# Refining a nanobody against a flavin reductase family protein, mutation by mutation

The target is a flavin reductase family protein from Solirubrobacterales, and the sequence used here may be a single domain of it.

Target sequence: MQPLPADALRAAMGHFATGVTVVTAGPGRDPHGSTVNAITSVSLAPPLLLICLREDSLTLGALLTAGHFGVNVLREHQTSIAKRFARRGASWDGVTYSQGIVGGVPVIDGALATLECAVHDVADGGDHRIIVGQVLAVEHPEEHVSPLLFYRGTFTKLGA

The binder is a nanobody of 118 residues, which meets its target through three loops, CDR1, CDR2 and CDR3.

Starting design: QVQLQESGGGLVQAGGSLRLSCAASGTISRIYMEGWYRQAPGKERELVAGIYAGFYKKYADSVKSRFTISRDNAKNTVYLQMNSLKPEDTAVYYCAASLGPGVDNPYWGQGTQVTVSS

This is the structural model for those sequences.
């Protein structure tokens, strides 16, 4: 039996609409970020989520050495942020962020929600690593703000 | 609950090589980070090289391309191959291990002296 082509898997998974995040790591003045839609909640007690990062991701290296990371859920008008951090070695010039209360993780201003995590476990995921994070701090605005979505390989928004 | 035993230190002339070994025993299935730190007289202890989550390697800038960290999983031993040694590499080298991600209390070995003469 032949292996499934990567394009076939990507096409099929593209029908599973997701939100979009930027995963951030690296305390202090050396921030790293990667756009991630491979995220899910895992547990309420203890409070866990997971994300998947490419094995060669610079953000993964920063996350592993720091032991903490941020998850910045993007709002509908943050497509430029999503595209920026989809590139390896993305510049942070012009990106407004602050230091989080958990390990000083970078927190991107204006996000729909932010979660600050300690690395709980790391598992093999083939060409990715699965990172389970224990959520230690959360923030989200009370304002009614719509999410950035990813569907069939394209950024989109609610209410089409 | 993790015991670390270093070996391989000594005196070497500049340009020479040494290989440090760190054998781990105890509750080793829970080790998240293993690595080498060094401390020269009057200086703070600094990371030289580390292996995180069993695969991700990080090196101090001052030792990149000259030092190589590796692991023999069968022997639960981490090695530091040190090539092209310089007098500035003179320090006590400590093996370290951290359990679980996010734990800041590493276990330390006793340290082994490395002296690089000019």
């Amino acid at each position: 039996m032949q292996p499934l082509p990567a394009d076939a898997l990507r096409a099929a998974m593209g029908h599973f609409a997701t939100g979009v995040t930027v995963v951030t790591a690296g305390p202090g003045r050396d921030p790293h970020g990667s756009t991630v839609n491979a995220i899910t909640s895992v547990s309420l007690a203890p409070p866990l989520l997971l994300i998947c990062l490419r094995e060669d991701s610079l953000t993964l290296g920063a996350l592993l050495t720091a032991g903490h990371f941020g998850v910045n859920v993007l709002r509908e008008h943050q497509t430029s942020i999503a595209k920026r951090f989809a590139r390896r070695g993305a510049s942070w010039d012009g990106v407004t962020y602050s230091q989080g209360i958990v390990g000083g993780v970078p927190v991107i201003d204006g996000a729909l929600a932010t979660l600050e995590c300690a690395v709980h476990d790391v598992a093999d995921g083939g060409d990715h690593r699965i990172i389970v994070g224990q959520v230690l701090a959360v923030e989200h605005p009370e304002e009614h703000v719509s999410p950035l979505l990813f569907y069939r390989g394209t950024f989109t928004k609610l209410g089409a | 609950q993790v015991q670390l035993q270093e070996s391989g230190g000594g005196l070497v002339q500049a340009g020479g090589s040494l290989r440090l070994s760190c054998a781990a025993s105890g509750t080793i299935s829970r080790i998240y980070m293993e690595g080498w730190y060094r401390q020269a007289p009057g200086k703070e202890r600094e990371l030289v090289a580390g292996i995180y989550a069993g695969f991700y390697k990080k090196y101090a800038d001052s030792v990149k391309s000259r030092f190589t960290i590796s692991r023999d999983n069968a022997k639960n031993t981490v090695y530091l191959q040190m090539n092209s040694l310089k007098p500035e590499d003179t320090a006590v080298y400590y093996c370290a291990a951290s359990l679980g991600p996010g734990v800041d209390n590493p276990y330390w070995g006793q340290g082994t002296q490395v002296t690089v003469s000019s």

Both chains are numbered sequentially as shown. Everything below, structures and outcomes alike, comes from computer modelling and has not been tested at the bench; the effects are plausible but unconfirmed.

In its modelled pose, the starting design sits over a target helix, mainly L60, G61, L64 and T65, and reaches neighboring strands through V119, V122 and R129. CDR2 supplies most of the contact. Y52 rests on L64 and T65, A53 meets V122, F55 covers L60, L64 and R129, Y56 lies against G61, L64 and T65, and K58 touches T65. From CDR1, the side chain of Y32 hydrogen-bonds to the backbone of L64. From CDR3, P101 leans on V119. This design is the first parent.

## Y32L and F55M

This mutant changes two aromatic residues. In the parent, Y32 makes the side-chain hydrogen bond to the backbone of L64, while F55 covers L60, L64 and R129. Leucine and methionine are both hydrophobic but not aromatic.

The double mutant underperforms in silico, and the parent stays. The model settles on no reliable pose, so there are no new contacts to read. A likely factor is that leucine cannot replace tyrosine's hydrogen bond, though the two mutations are not separated.

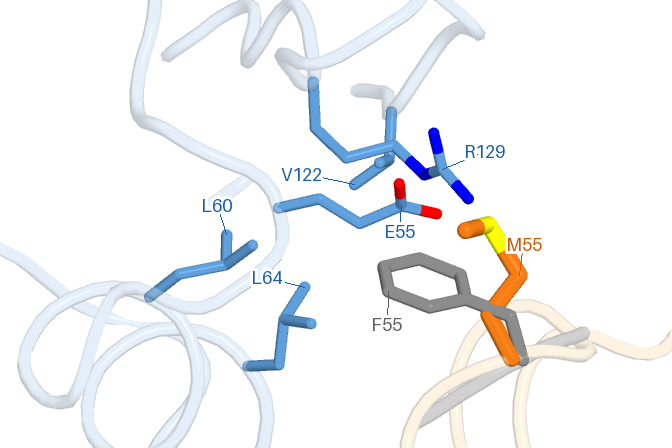
Close-up of F55M laid onto the parent's pose, with the old side chain in gray, the new one in orange and target residues E55, L60, L64, V122 and R129 in blue. Only one of the repeated predictions is pictured each time, with dashes for its possible hydrogen bonds; a bond that most other predictions lack is treated as absent in the text.

## Y32D and A53N

Y32 changes again, this time to a small, negatively charged residue. Alongside it, A53, which touches V122 in the parent, becomes the larger and polar asparagine.

The prediction puts this mutant behind, and neither mutation is kept. Its binding pose is too uncertain to interpret. One plausible reason is that A53N sets a polar group against the greasy side chain of V122, but Y32D may matter as much.

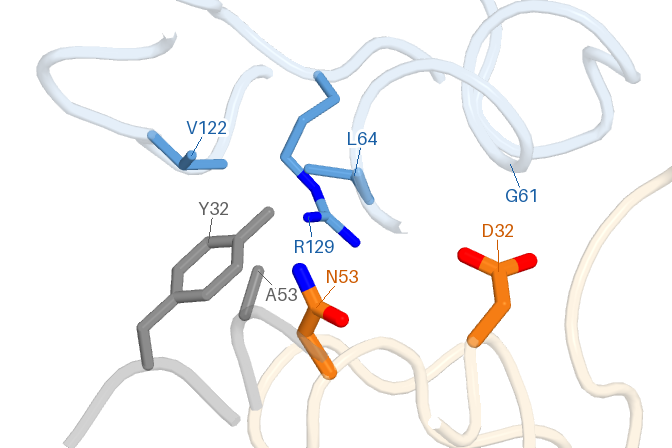
Close-up of Y32D and A53N with target residues G61, L64, V122 and R129.

## Y32W and Y56L

Here Y32 becomes tryptophan, which is larger and still aromatic but has no hydroxyl. Y56, which lies on G61, L64 and T65, becomes leucine, which is hydrophobic without a ring.

The modelled interaction gets weaker, so the parent is unchanged. Again the model gives no dependable placement. Tryptophan's extra bulk may be hard to fit where Y32 sits, but the loss of the ring at position 56 is an equally open explanation.

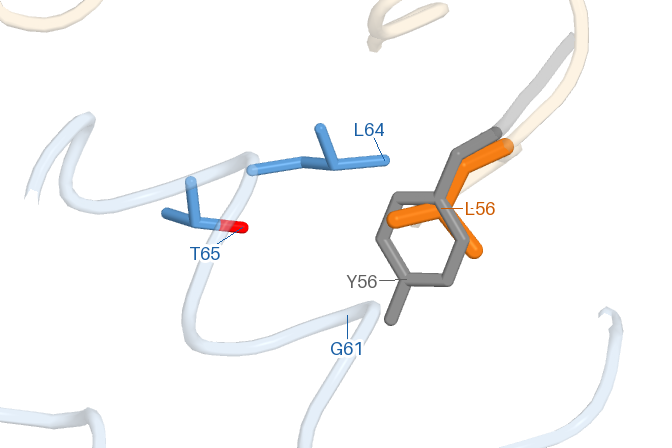
Close-up of Y56L with target residues G61, L64 and T65.

## D104F

This single mutation in CDR3 replaces a negatively charged residue with a large aromatic one. D104 has no lasting contact with the target in the parent.

The mutant comes out behind in the prediction, and D104 remains. No trustworthy pose emerges for F104, and the parent's contacts don't explain the drop.

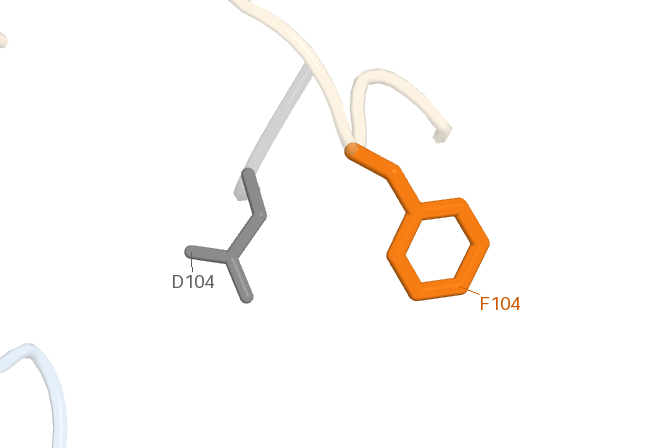
Close-up of D104F laid onto the parent's pose, where no target residue is close enough to be drawn.

## Y32F and F55R

Y32F is a conservative change: it keeps the ring and removes only the hydroxyl. F55R is drastic, placing a long, positively charged side chain where F55 covers L60, L64 and R129.

In silico, the pair underperforms, and both mutations are dropped. The pose is unresolved. Arginine at 55 would probably be repelled by the target's own R129, although losing the hydroxyl of Y32 could also contribute.

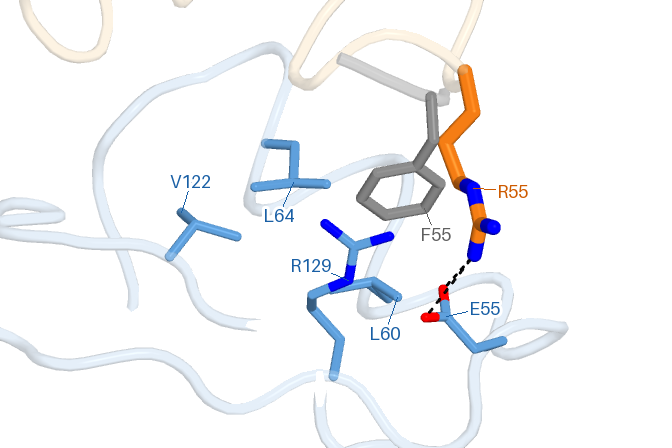
Close-up of F55R with target residues E55, L60, L64, V122 and R129.

## Y32A, A53P, P101L and G102E

Four mutations arrive together. Y32, the hydrogen-bonding residue, is cut back to alanine. A53, beside V122, becomes proline. P101, which leans on V119, becomes leucine, and G102, which only grazes G67, becomes glutamate.

This mutant is predicted to do worse than the parent, which carries on. The model cannot place its contacts with confidence. Alanine removes both the ring and the hydroxyl at position 32, a likely cost, but the other three changes cannot be cleared.

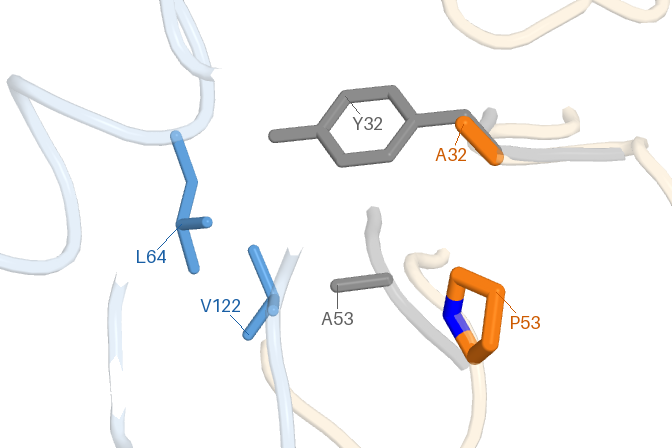
Close-up of Y32A and A53P laid onto the parent's pose, with target residues L64 and V122.

## K58Y and N105E

K58 rests on T65 at the edge of the CDR2 contact, and tyrosine would put a bulky ring there. N105, in CDR3, has no steady target contact and becomes negatively charged glutamate.

The prediction ranks the mutant below the parent, so K58 and N105 stay. No clear pose is available. Tyrosine's bulk may sit poorly beside T65, but N105E is not ruled out as the cause.

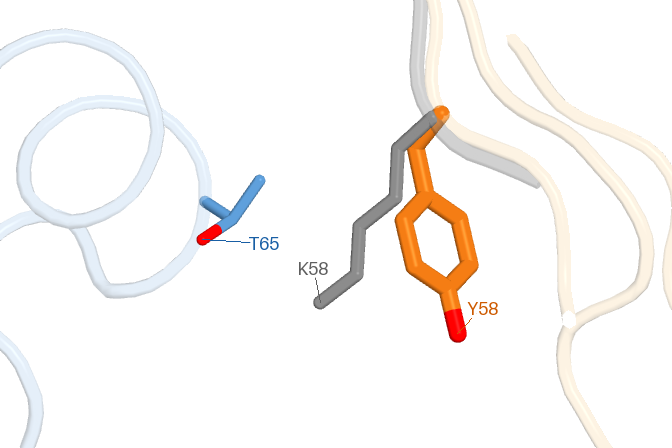
Close-up of K58Y laid onto the parent's pose, with target residue T65.

## Y32N

This mutation tests position 32 alone. Asparagine is polar and able to hydrogen-bond, like tyrosine, but it is shorter and has no ring. The residue it replaces bonds to the backbone of L64.

The modelled interaction weakens, and Y32 is retained. The model no longer finds a convincing pose. With nothing else changed, the loss belongs to this position: polarity alone does not seem to be enough, probably because asparagine lacks tyrosine's size and ring.

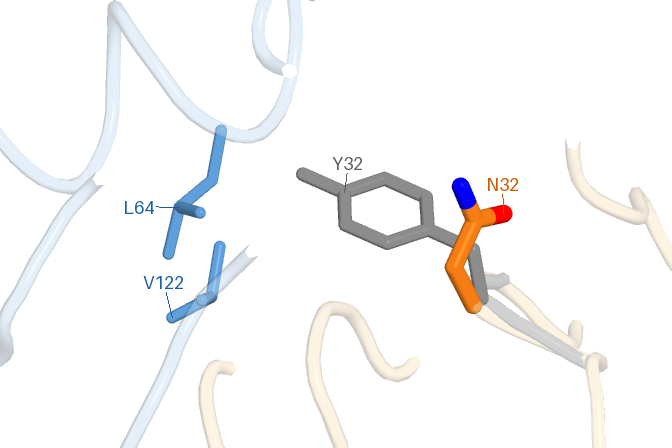
Close-up of Y32N laid onto the parent's pose, with target residues L64 and V122.

## G100M

G100 lies in CDR3 and makes no steady contact with the target. Methionine gives it a long, flexible hydrophobic side chain.

The mutant outperforms the parent in silico and becomes the new parent, so M100 is carried forward. M100 itself still has no steady target contact. The changes are nearby: P101 now touches G67, and F55 gains V122 while losing L60. The benefit may be indirect, since replacing glycine usually makes a loop less flexible.

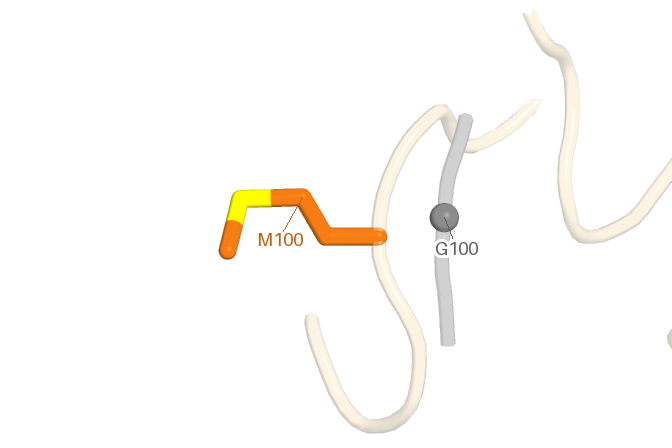
Close-up of G100M, where no target residue is close enough to be drawn.

## Y56F

Taken alone, this mutation removes one hydroxyl from Y56 and leaves its ring. In the current parent, Y56 still lies on G61, L64 and T65.

The mutant comes out behind, and Y56 stays for now. F56 keeps all three of its predecessor's contacts, while F55 loses its contact with V122. That shift is the only visible clue, and it does not show why removing the hydroxyl should matter.

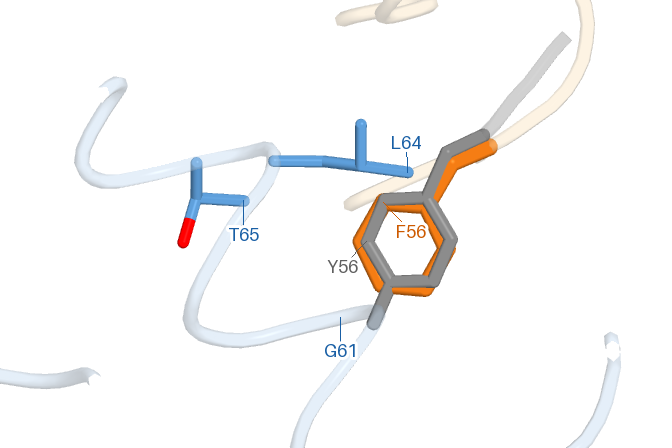
Close-up of Y56F with target residues G61, L64 and T65.

## Y32E, Y52F, K58G and G102R

Y32, still hydrogen-bonded to the backbone of L64, becomes negatively charged glutamate. Y52, which rests on L64 and T65, loses its hydroxyl. K58, now only lightly touching T65, is reduced to glycine, and G102, which grazes A66, G67 and H68, becomes a large, positively charged arginine.

The predicted loss is large, and all four mutations are discarded. The model offers no reliable contacts. Glutamate is a poor stand-in for an aromatic ring at position 32, which may explain part of the drop, but not provably so in this company.

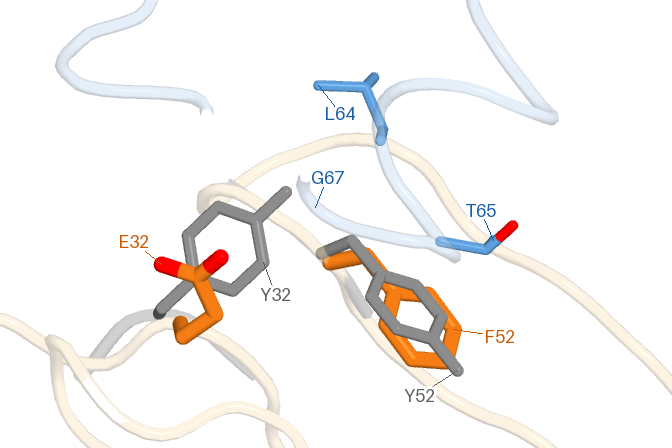
Close-up of Y32E and Y52F laid onto the parent's pose, with target residues L64, T65 and G67.

## Y52F, F55R, Y56P and G102E

Three neighboring CDR2 aromatics change at once. Y52 covers L64 and T65, F55 meets L64, V122 and R129, and Y56 lies on G61, L64 and T65. They become phenylalanine, arginine and proline. G102, grazing A66, G67 and H68, becomes glutamate.

This mutant falls far behind the parent in the prediction, and the parent stands. No pose can be trusted. Two of the three aromatic rings against the helix are gone, which probably strips away much of the hydrophobic contact.

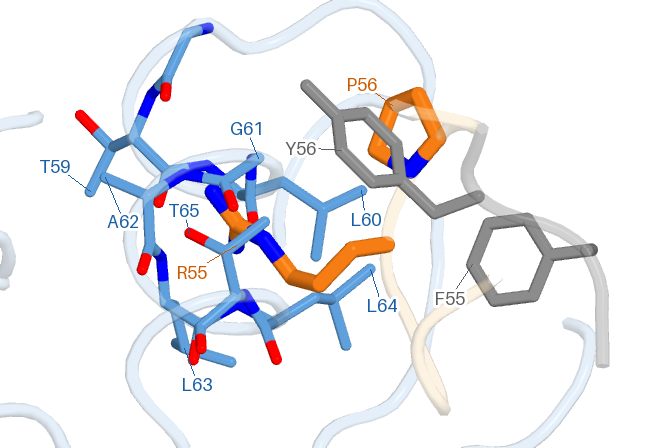
Close-up of F55R and Y56P laid onto the parent's pose, with target residues L58, T59, L60, G61, A62, L63, L64 and T65.

## A53L and K58D

A53 touches V122, and leucine offers it a larger hydrophobic side chain. K58, in light contact with T65, has its charge reversed by aspartate.

The result is essentially level with the parent, which is kept. L53 still meets V122, and D58 rests on T65. Y32 picks up G67 and V119, while P101 loses V119. The gains and losses may offset one another, and a positive charge at 58 does not look essential.

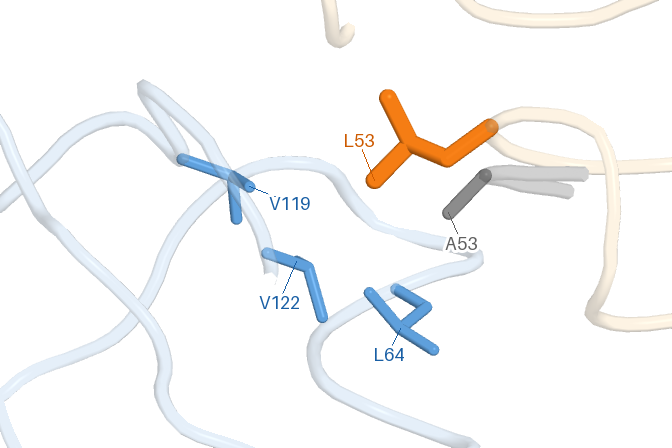
Close-up of A53L with target residues L64, V119 and V122.

## Y32F, A53S, Y56T and G102M

Y32 loses the hydroxyl behind its bond to the L64 backbone. A53, against V122, becomes the small, polar serine. Y56, lying on G61, L64 and T65, becomes threonine, and G102, at the margin near A66, G67 and H68, becomes methionine.

In silico the mutant underperforms by a wide margin, and none of its mutations survive. Its pose is not resolved. Threonine is much smaller than tyrosine and has no ring, so it probably covers the helix less well, but the mutations were not tested separately.

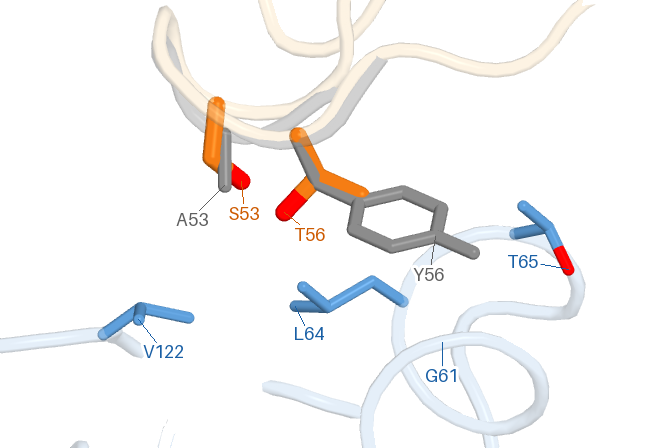
Close-up of A53S and Y56T laid onto the parent's pose, with target residues G61, L64, T65 and V122.

## Y52L and Y56V

Both tyrosines lie on the helix, Y52 over L64 and T65, and Y56 over G61, L64 and T65. Leucine and valine keep the hydrophobic character but lose the rings.

The modelled interaction becomes much weaker, leaving the parent in place. No confident contacts can be assigned. Greasiness alone seems insufficient here; the broad surface of an aromatic ring is probably part of what this helix favors.

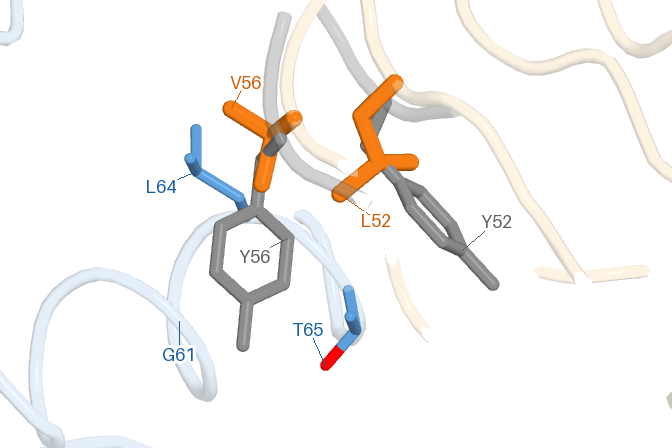
Close-up of Y52L and Y56V laid onto the parent's pose, with target residues G61, L64 and T65.

## I28T, Y56F, G102N and D104F

Two of these mutations, Y56F and D104F, have appeared alone before. I28, in CDR1, and D104 have no steady contact with the target. Y56 lies on G61, L64 and T65, and G102 grazes A66, G67 and H68.

The combination comes out far ahead, and all four mutations pass into the new parent. The pose shifts. F56 keeps the contacts of Y56, F104 now reaches G67 and H68, Y32 adds packing against L64 and V119, and F55 regains L60. In exchange, F55 loses V122 and P101 loses G67 and V119. The new aromatic contact from F104 is a likely contributor, but no single mutation can claim the gain. Since Y56F and D104F each fell behind alone in earlier parents, their value appears to depend on context.

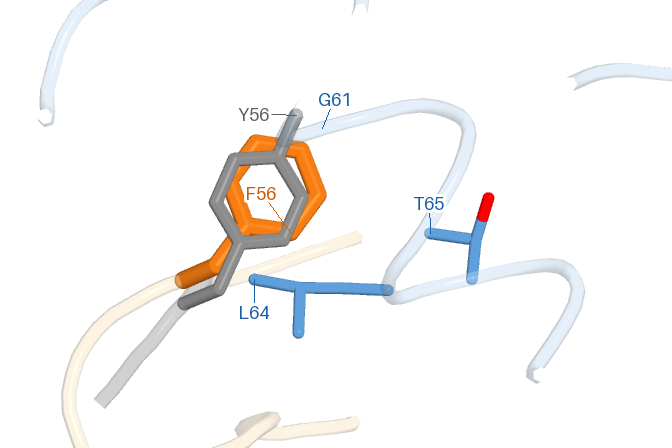
Close-up of Y56F with target residues G61, L64 and T65.

## Y32S, F56D, K58W and F104S

This mutant alters four contact residues. Y32 hydrogen-bonds to the L64 backbone and packs against L64 and V119; F56 covers G61, L64 and T65; K58 touches T65; F104 meets G67 and H68. They become serine, aspartate, tryptophan and serine.

The prediction drops sharply, and the parent is untouched. The model finds no stable arrangement to describe. Three aromatic rings give way to small polar or charged groups, which probably costs much of the hydrophobic contact.

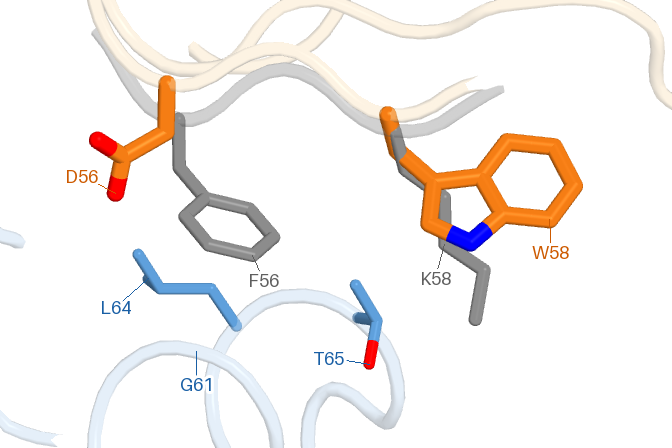
Close-up of F56D and K58W laid onto the parent's pose, with target residues G61, L64 and T65.

## K57I and S98T

Neither residue has a steady target contact. K57, in CDR2, changes from a charged side chain to a hydrophobic one, and S98, in CDR3, gains a methyl group.

The mutant outperforms its parent in the prediction, and both mutations are kept. I57 and T98 still make no steady contact, and M100 loses V122. The contacts therefore don't explain the improvement, and the two mutations cannot be told apart.

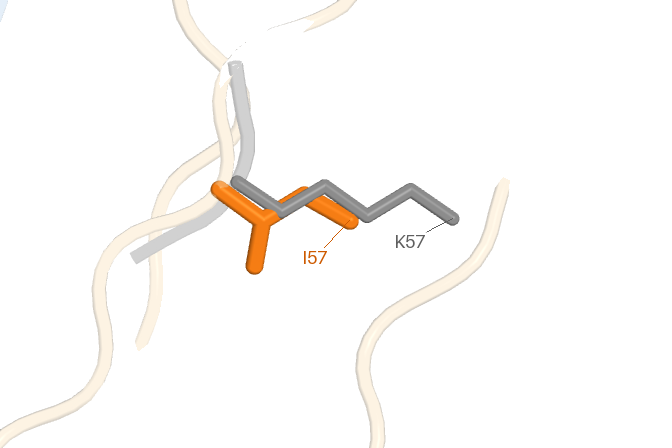
Close-up of K57I, where no target residue is close enough to be drawn.

## The final design

This last mutant is the best of the run, predicted to be far better than the starting design. It carries I28T, Y56F, K57I, S98T, G100M, G102N and D104F.

Final design: QVQLQESGGGLVQAGGSLRLSCAASGTTSRIYMEGWYRQAPGKERELVAGIYAGFFIKYADSVKSRFTISRDNAKNTVYLQMNSLKPEDTAVYYCAATLMPNVFNPYWGQGTQVTVSS

The model holds its interface with moderate confidence. Y32 keeps its hydrogen bond to the L64 backbone and packs against L64, V119 and V122. Y52, A53, F55, F56 and K58 cover the helix and reach V122 and R129. In CDR3, M100 meets D121, P101 meets H120, and F104 meets G67 and H68. R30 of CDR1 forms a salt bridge with D121.

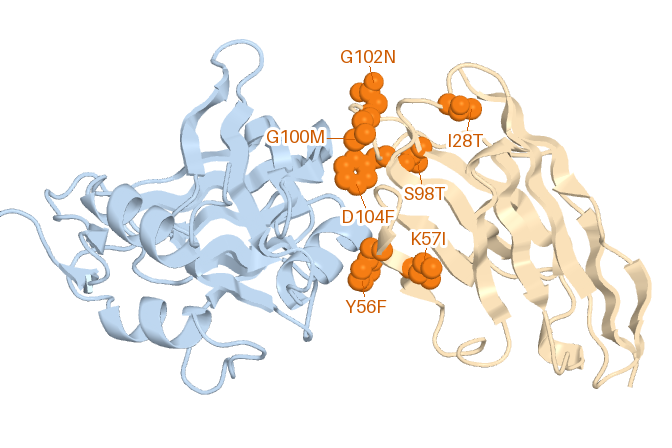
The whole final complex, with the target in pale blue, the binder in pale orange and the side chains that differ from the start as orange spheres.

## What this target wants from a binder

The predictions favor an aromatic surface laid over the helix from L60 to T65, with support from the strands beside it.

Position 32 gives the firmest lesson: keep tyrosine. Every replacement tried there trails, and Y32N does so alone. Tyrosine combines a ring with a hydrogen bond to the L64 backbone. Phenylalanine was only tried alongside other mutations, so the hydroxyl's separate worth is unsettled.

Positions 52, 55 and 56 appear to want aromatic side chains. The non-aromatic replacements all lose, though always in combination. At 56, phenylalanine preserves the contacts, but its predicted effect changes with the parent. At 55, arginine is best avoided near the target's R129.

Position 53 suits a small or hydrophobic residue against V122: alanine works, and leucine holds level alongside K58D. Asparagine, serine and proline appear only in losing combinations. Position 58 tolerates aspartate in that same pair, while its bulky aromatic replacements fall behind in mixed company.

In CDR3, F104 is favored for reaching G67 and H68, but only in the later context. M100 helps on its own without touching the target directly at first. At 102, asparagine belongs to a winning set, whereas glutamate, arginine and methionine occur only in losing ones, so that preference is tentative. Residues away from the interface can matter too, as K57I and S98T suggest, even when the contacts don't show why.